# Nanobody variants against a Streptosporangium anti-sigma factor antagonist

The starting design was a nanobody modelled with all three CDR loops against the strands and adjoining loops of an anti-sigma factor antagonist from Streptosporangium.

Target sequence: MSAAVLVTAVSDNPLEDNPLEQEKVSLLALVGELDYTNAERLQHDLQEAIGPEVCNLVIDLTDLSFCDSTGIQVFLTIRKITQDRGGSIALTNLQPRLEKLFHLTGLAPAFGIQPTVIDALKVFRARQSSS

Starting binder sequence: QVQLVESGGGLVQPGGSLRLSCAASGFSIILYSMTWVRQAPGKGPEWIADIYGRRTTYRDDSTKGRFTISRDNAKNTLYLQMTSLKPEDTALYYCTARHRTVRGEPGGPEYRGPGTQVTVSS

Computed backbone of the complex, before any changes:
């Protein structure tokens, strides 16, 4: 039994945005299976990877092959952290089973679901421009 | 479903140029270390170049002088521009993708395409 958090630190925003903006967006990926046996550890690892100054978070779920309701609680906790900092979370590349779980639970609107990481980054950029 | 599909190979004369593409679907390449590898008949695989974030690394200076790795994150596609091609560049060229941890170590599964053949011959 294992869960892993793989963090890809993209130091440069592919849209060539302000360096300060790059410091406020975290791009992370989750790999493996998320359930009650590893949820607490994953939450800790995510918080460490986000760091104290990131306001916006994009999570690539391409390689997250399983997630139950305990795993959704991890996402809710991380979303709260980004909201408390004045930002948002976006989940991307959800596998069909996980996407269905978010819809069945009524939580899909809360997580800024986008097809791709690039789509999510565009959403964050548009929000920053309007403020 | 994760997939990598290479294209752009073919038969070219010495001195010619080719642009290889590696189209990714089912995942966003922006978060992956993307690599071009080639394998000539009867030889082992030979790493050519890698792109991670905006950083690029090449096998050696000779490779960097003739080959350019790049990607278009919006089109989710990796490229290898090859110029001044030589018969010894004849090989099957394929791309790979893998996550890297914050410390730069490999993590998670490695994805690989079937490759595209490049043949440099008179």
């Amino acid at each position: 039994m294992s869960a892993a958090v793989l963090v890809t630190a993209v130091s440069d925003n592919p849209l060539e945005d302000n360096p300060l903006e790059q410091e406020k967006v975290s791009l992370l990926a989750l790999v493996g299976e998320l359930d009650y046996t590893n949820a607490e550890r994953l939450q800790h690892d995510l918080q460490e990877a986000i760091g104290p100054e990131v306001c916006n978070l994009v999570i690539d779920l391409t390689d997250l092959s399983f997630c139950d309701s305990t795993g959704i609680q991890v996402f809710l906790t991380i979303r709260k952290i980004t909201q408390d900092r004045g930002g948002s979370i976006a989940l991307t590349n959800l596998q069909p089973r996980l996407e269905k779980l978010f819809h069945l639970t009524g939580l899909a609107p809360a997580f800024g679901i986008q097809p791709t990481v690039i789509d999510a980054l565009k959403v964050f950029r548009a929000r920053q421009s309007s403020s | 479903q994760v997939q990598l599909v290479e294209s752009g190979g073919g038969l070219v004369q010495p001195g010619g140029s080719l642009r290889l593409s590696c189209a990714a679907s089912g995942f966003s390449i922006i978060l992956y270390s993307m690599t071009w590898v080639r394998q000539a008949p009867g030889k082992g695989p030979e790493w050519i170049a890698d792109i991670y974030g905006r950083r690029t690394t090449y096998r050696d200076d000779s490779t960097k002088g003739r080959f350019t790795i790049s990607r278009d994150n919006a089109k989710n596609t990796l490229y290898l521009q090859m110029t001044s091609l030589k018969p010894e560049d004849t090989a099957l060229y394929y791309c790979t993708a893998r996550h890297r941890t914050v410390r730069g170590e490999p993590g998670g599964p490695e994805y690989r395409g079937p490759g595209t053949q490049v043949t440099v011959s008179s």

All structures and binding outcomes were computed, not measured. Numbering is sequential along each chain and follows no antibody scheme.

In CDR1, L31 lay against target V10, L27 and D60. Binder Y32 and Y111 hydrogen-bonded to target D63, and R54 in CDR2 formed a salt bridge with target E16. Each step modified the parent sequence, meaning the best design so far, and only improvements were carried forward.

## V to R at position 102

Binder V102, in CDR3, grazed target V7. Its replacement with R was evaluated for its effect on binding, and the prediction was unfavorable. The variant could not be placed reliably; a long, charged side chain may have suited this nonpolar neighbor poorly.

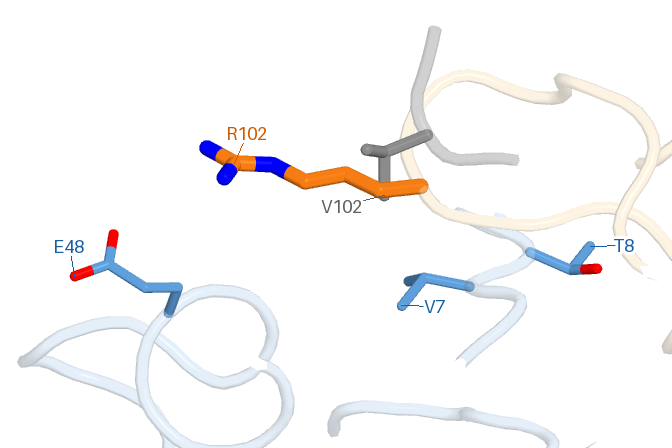
V to R at position 102, overlaid on the parent pose near target V7, T8 and E48, with the old side chain gray, the new one orange and target residues blue. Here and below, any dashes link polar atoms that lie close in one sampled model; the text counts only contacts that most of the models share.

## G to T at position 26, S to T at 28, R to M at 100

Binder S28 touched target V117 and hydrogen-bonded to its backbone, while binder G26 skimmed target T62 and N93, and binder R100 target T8. With these replacements, predicted affinity fell. No dependable pose emerged, and the loss could not be assigned to one change.

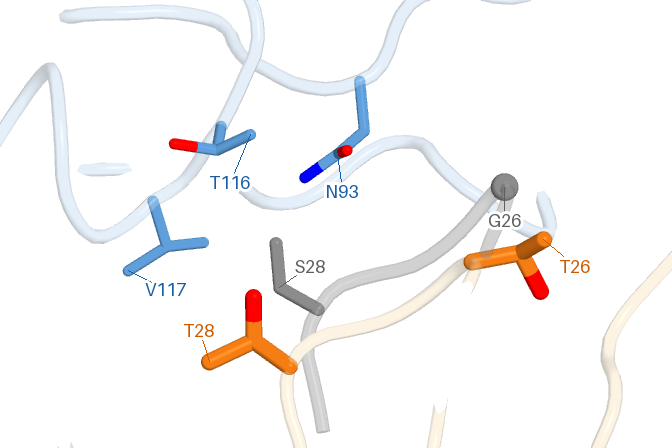
S to T at position 28 and G to T at 26, with target N93, T116 and V117.

## S to T at position 28, V to R at 102

This step altered binder S28, bonded to the backbone of target V117, and binder V102, at the edge of target V7. The result was likely a poorer binder than the parent sequence. Its placement was uncertain, and because R102 had been unfavorable alone, the effect of T28 remained unresolved.

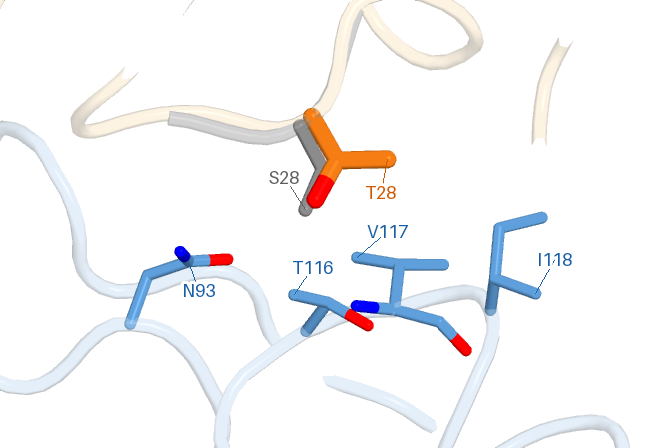
S to T at position 28, overlaid on the parent pose near target N93, T116, V117 and I118.

## F to I at position 27

Binder F27 rested on target T62. Replacing it with I essentially left predicted binding as it was. The smaller side chain only brushed target T62, suggesting that the ring's packing had contributed little. F27 was retained.

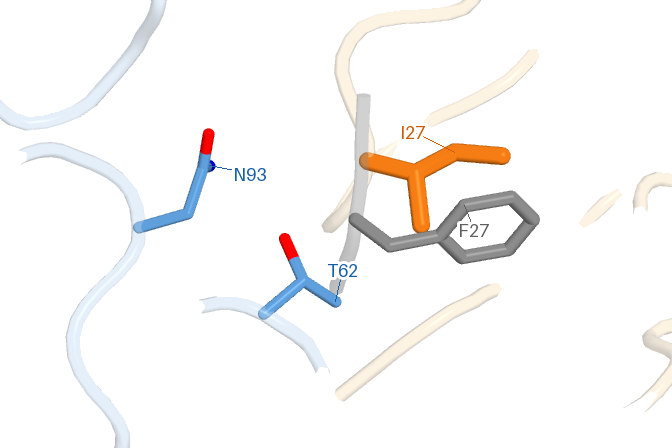
F to I at position 27, with target T62 and N93.

## G to V at position 107

G107, in CDR3, made marginal contact with target L6. The V variant's computed affinity was higher than that of the parent sequence. The valine packed against target V5, while binder L31 gained contact with target A9 and binder H99 with target V7. A small hydrophobic side chain probably covered nonpolar strand surface that glycine had left open. The replacement was carried forward.

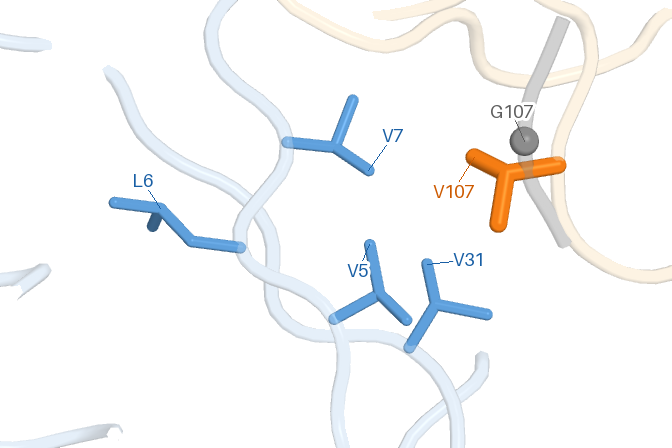
G to V at position 107, with target V5, L6, V7 and V31.

## L to Y at position 31

Binder L31 now sat against target A9, L27 and D60. Swapped into the parent sequence, Y was predicted to impair binding severely. No reliable complex was obtained, possibly because the large, polar-tipped ring did not fit the space leucine had occupied.

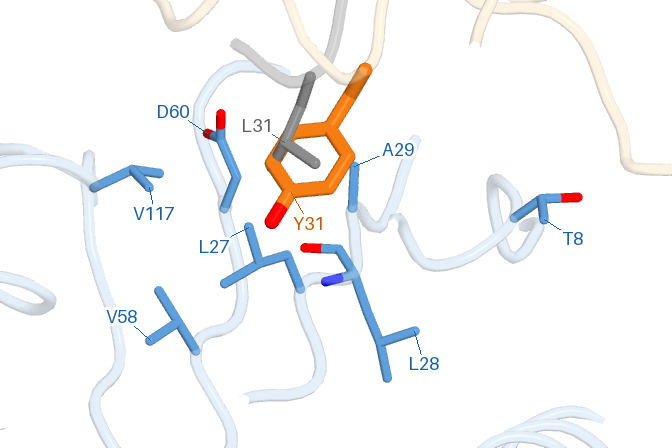
L to Y at position 31, with target L27, L28, A29 and D60.

## G to N at position 26, S to Y at 28, L to I at 31

Binder G26 lightly touched target T62 and N93, binder S28 bonded to target V117, and binder L31 met target A9, L27 and D60. The computed verdict on replacing all three was unfavorable. The pose was unresolved; crowding by tyrosine was plausible, but no replacement was isolated here.

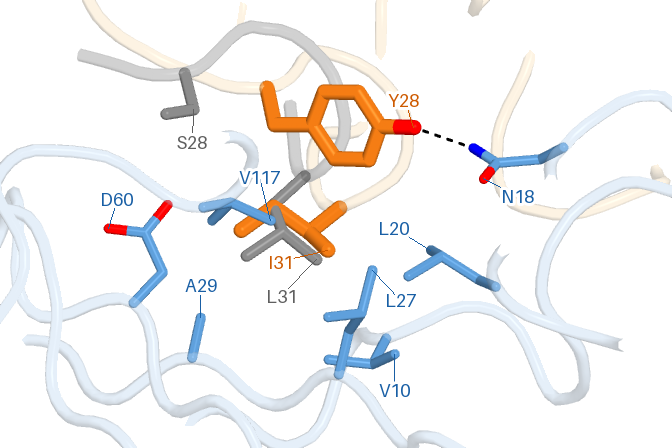
L to I at position 31 and S to Y at 28, with target V10, L27, A29, D60 and V117.

## L to T at position 31, V to D at 102, P to E at 109

Binder L31 contacted target A9, L27 and D60, while binder V102 and P109 leaned on target T8 and D63, respectively. With these replacements, predicted affinity fell sharply. No trustworthy pose was found. Lost hydrophobic surface and added negative charge near target D63 could both have contributed.

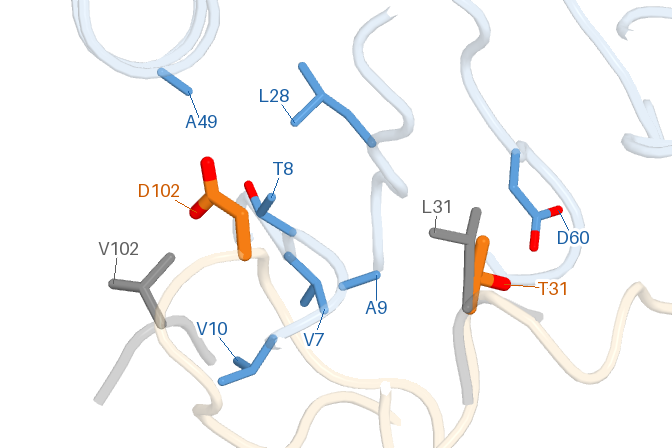
L to T at position 31 and V to D at 102, overlaid on the parent pose near target T8, A9 and D60.

## R to Y at position 100

Binder R100 barely reached target V7 and T8. Y at this position gave a likely poorer binder than the parent sequence. The tyrosine only grazed target V7, and binder Y52 lost its packing against target V10, so the cost may have been indirect.

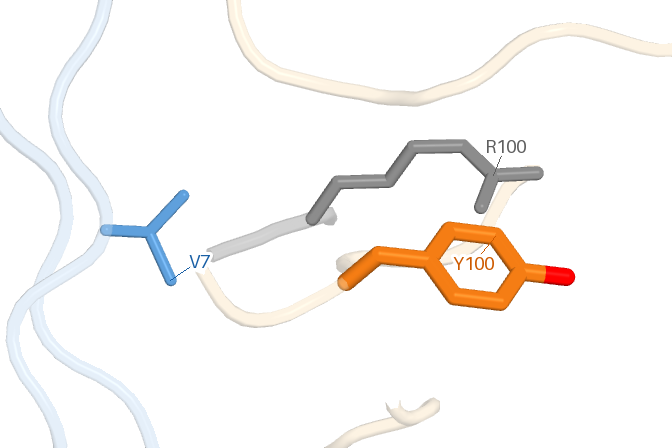
R to Y at position 100, with target V7.

## R to W at position 54, R to S at 100

Binder R54 formed salt bridges with target E16 and D17, whereas binder R100 skimmed target V7 and T8. The net effect of replacing both was to reduce predicted binding. The variant had no well-defined pose. Loss of charge pairing was one possible cause, inseparable from the change at position 100.

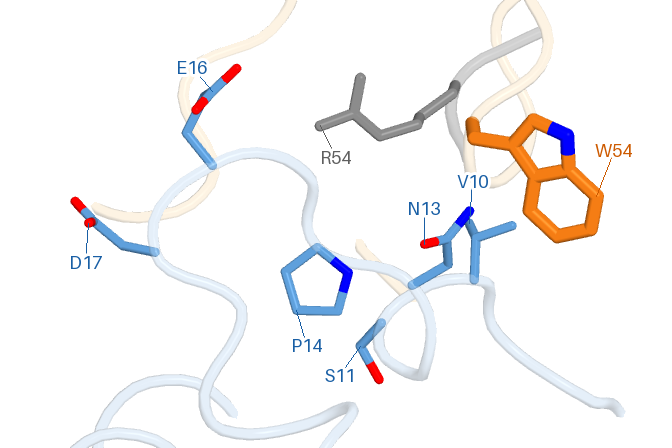
R to W at position 54, with target S11, N13, P14, E16 and D17.

## G to L at position 26, Y to R at 32

Binder G26 lay at the fringe of target T62 and N93, and binder Y32 hydrogen-bonded to target D63. The variant's modelled affinity was far higher than that of the parent sequence, and both replacements were kept.

R32 formed salt bridges with target D60 and D63, and the backbone of L26 hydrogen-bonded to target N93. Binder L31 exchanged target D60 for target L28 and A29, while target V117 lost its hydrogen bond from binder S28 and its contact with binder I30. Pairing a positive side chain with neighboring aspartates probably helped, although neither replacement was tested alone.

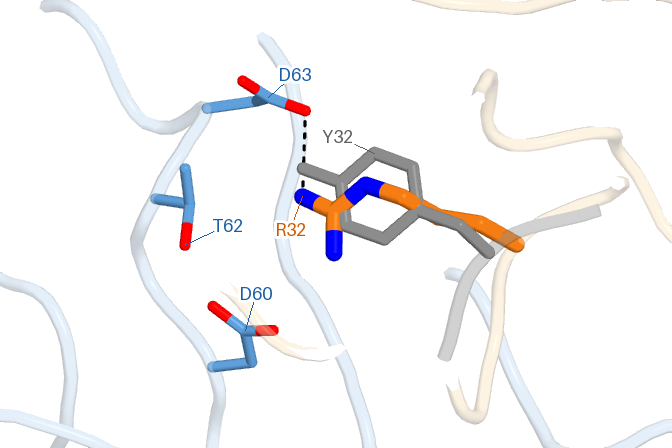
Y to R at position 32, with target D60, T62 and D63.

## F to L at position 27, R to T at 54, R to Y at 55

Binder F27 rested on target T62. By now binder R54 only brushed target E16 and D17, as binder R55 did target D12. Introduced together, the replacements boosted predicted binding and gave the next parent sequence.

T54 packed against target S11 and Y55 against target V10, while binder L27 grazed target N93. Framework N76 also gained contact with target I118. Trading loosely engaged arginines for closer packing may explain the gain, but the individual contributions were unknown.

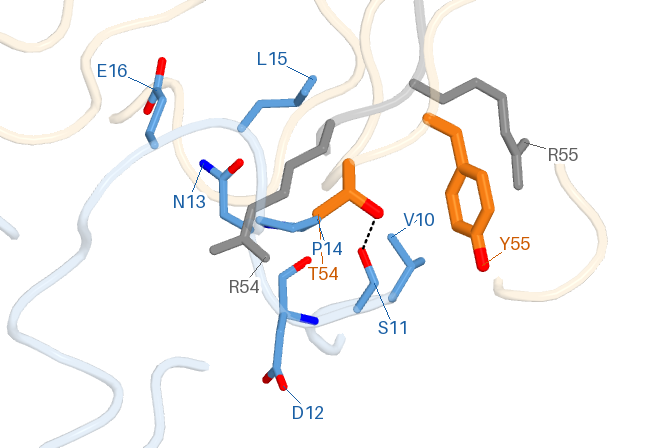
R to T at position 54 and R to Y at 55, with target V10, S11, D12 and E16.

## L to Y at position 27

Binder L27 made only glancing contact with target N93. Its replacement with Y was assessed, and the prediction was unfavorable. The tyrosine scarcely reached target T62, and these marginal contacts did not explain the decline.

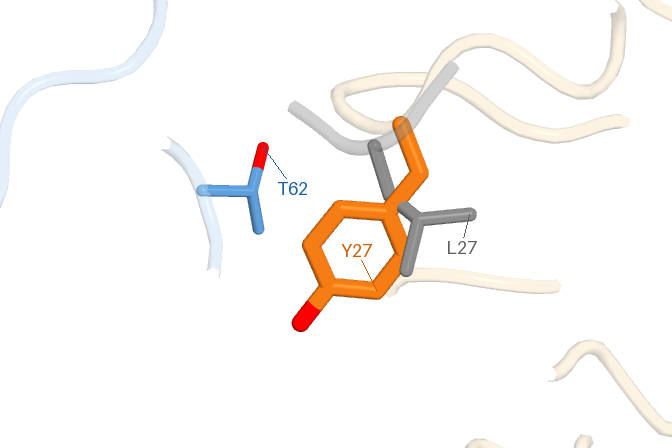
L to Y at position 27, with target T62.

## T to Q at position 54

Binder T54 lay against target S11. With Q in its place, predicted affinity stayed about where it was. Glutamine kept the same contact, suggesting that either neutral polar side chain suited this loop. T54 remained in the parent sequence.

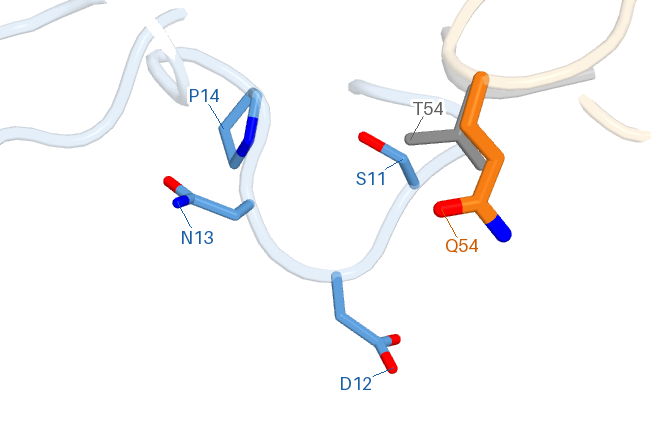
T to Q at position 54, with target S11, D12, N13 and P14.

## Y to F at position 52, T to R at 54, T to S at 101

Binder Y52 and T54 touched target V10 and S11, respectively, and binder T101 had no steady partner. The variant was likely a much poorer binder than the parent sequence.

F52 still met target V10, R54 formed a salt bridge with target D12, and S101 skimmed target V5. However, binder L31 shifted from target L28 and A29 to D60, and binder N76 lost target I118. The new salt bridge apparently could not offset the packing lost elsewhere, though no single replacement could be blamed.

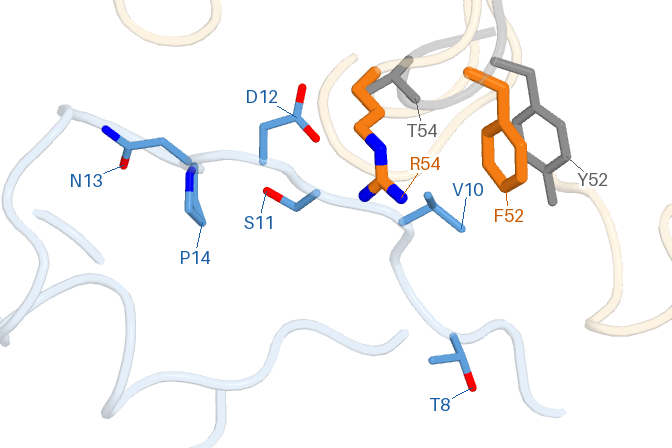
T to R at position 54 and Y to F at 52, with target V10, S11 and D12.

## R to Y at position 32, H to F at 99, G to W at 108

Binder R32 paired with target D60 and D63, binder H99 covered target V7 and V31, and binder G108 just reached target V31. Together, the replacements greatly reduced predicted binding. No credible pose remained; removal of the salt bridges and added bulk in CDR3 were both plausible causes.

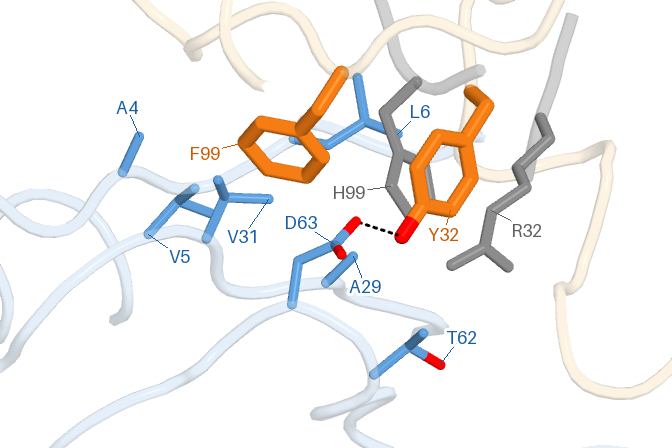
H to F at position 99 and R to Y at 32, with target V5, V31, T62 and D63.

## S to M at position 28, Y to I at 52, G to F at 108

Binder S28 and Y52 rested on target V117 and V10, respectively, and binder G108 grazed target V31. The variant's expected affinity was far lower than that of the parent sequence. It could not be positioned with confidence. As in the preceding step, an aromatic residue at 108 may have been too large, but its effect was not isolated.

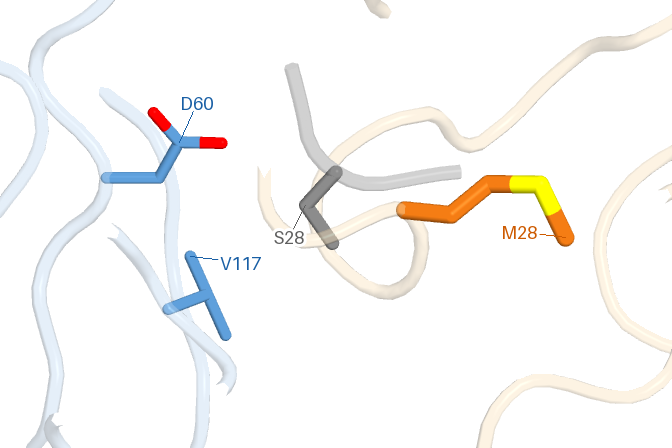
S to M at position 28, overlaid on the parent pose near target D60 and V117.

## L to I at position 31

Binder L31 nestled among target A9, L27, L28 and A29. Swapped into the parent sequence, I impaired predicted binding. It kept target L27, L28 and A29 but traded A9 for D60.

Binder S28 gained hydrogen bonds to target N93 and V117, and binder I30 moved from target L27 to V117. Meanwhile, binder L26 lost its bond to target N93, and binder N76 left target I118. Branching closer to the backbone may have seated CDR1 less favorably.

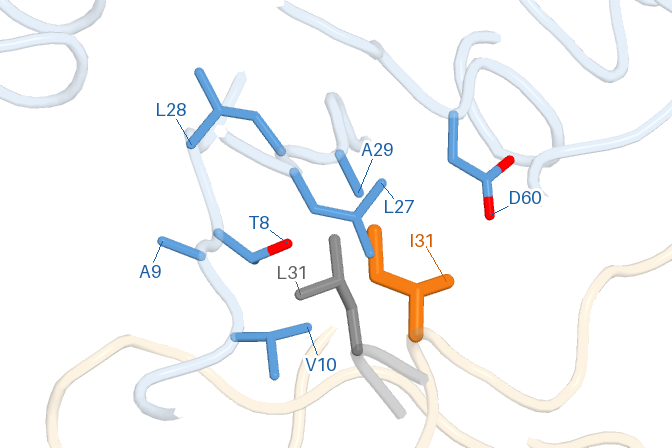
L to I at position 31, with target A9, L27, L28, A29 and D60.

## The resulting design

The best design carried G to L at position 26, F to L at 27, Y to R at 32, R to T at 54, R to Y at 55 and G to V at 107. It was predicted to bind far better than the start, with a confidently modelled interface.

Final binder sequence: QVQLVESGGGLVQPGGSLRLSCAASLLSIILRSMTWVRQAPGKGPEWIADIYGTYTTYRDDSTKGRFTISRDNAKNTLYLQMTSLKPEDTALYYCTARHRTVRGEPVGPEYRGPGTQVTVSS

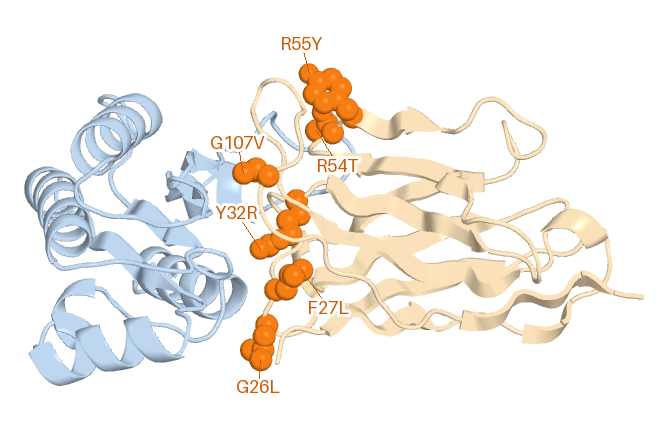
The final complex, with the target pale blue, the binder pale orange and side chains differing from the start as orange spheres.

## What the predictions favored

The predictions favored hydrophobic coverage of the target's strands beside a positive charge at its aspartates. In CDR1, this meant leucine at 31, against target A9 and L27 to A29, and arginine at 32, bridging target D60 and D63, which arrived together with leucine at 26. In CDR3, a small hydrophobic valine at 107 helped on its own and joined H99 in covering target V5, V7 and V31, while binder P109 and Y111 engaged target D63. In CDR2, the preferred arrangement placed tyrosines at 52 and 55 against target V10, and neutral polar T or Q at 54 beside target S11.

The predictions argued against Y or even I at binder position 31, Y at 27 or 100, and R at 102. Aromatics at 108, acidic replacements in CDR3 and larger residues at 28 were also suspect, though seen only in combinations. Extra hydrogen bonds or salt bridges did not improve predicted binding when the packing around binder position 31 was disturbed.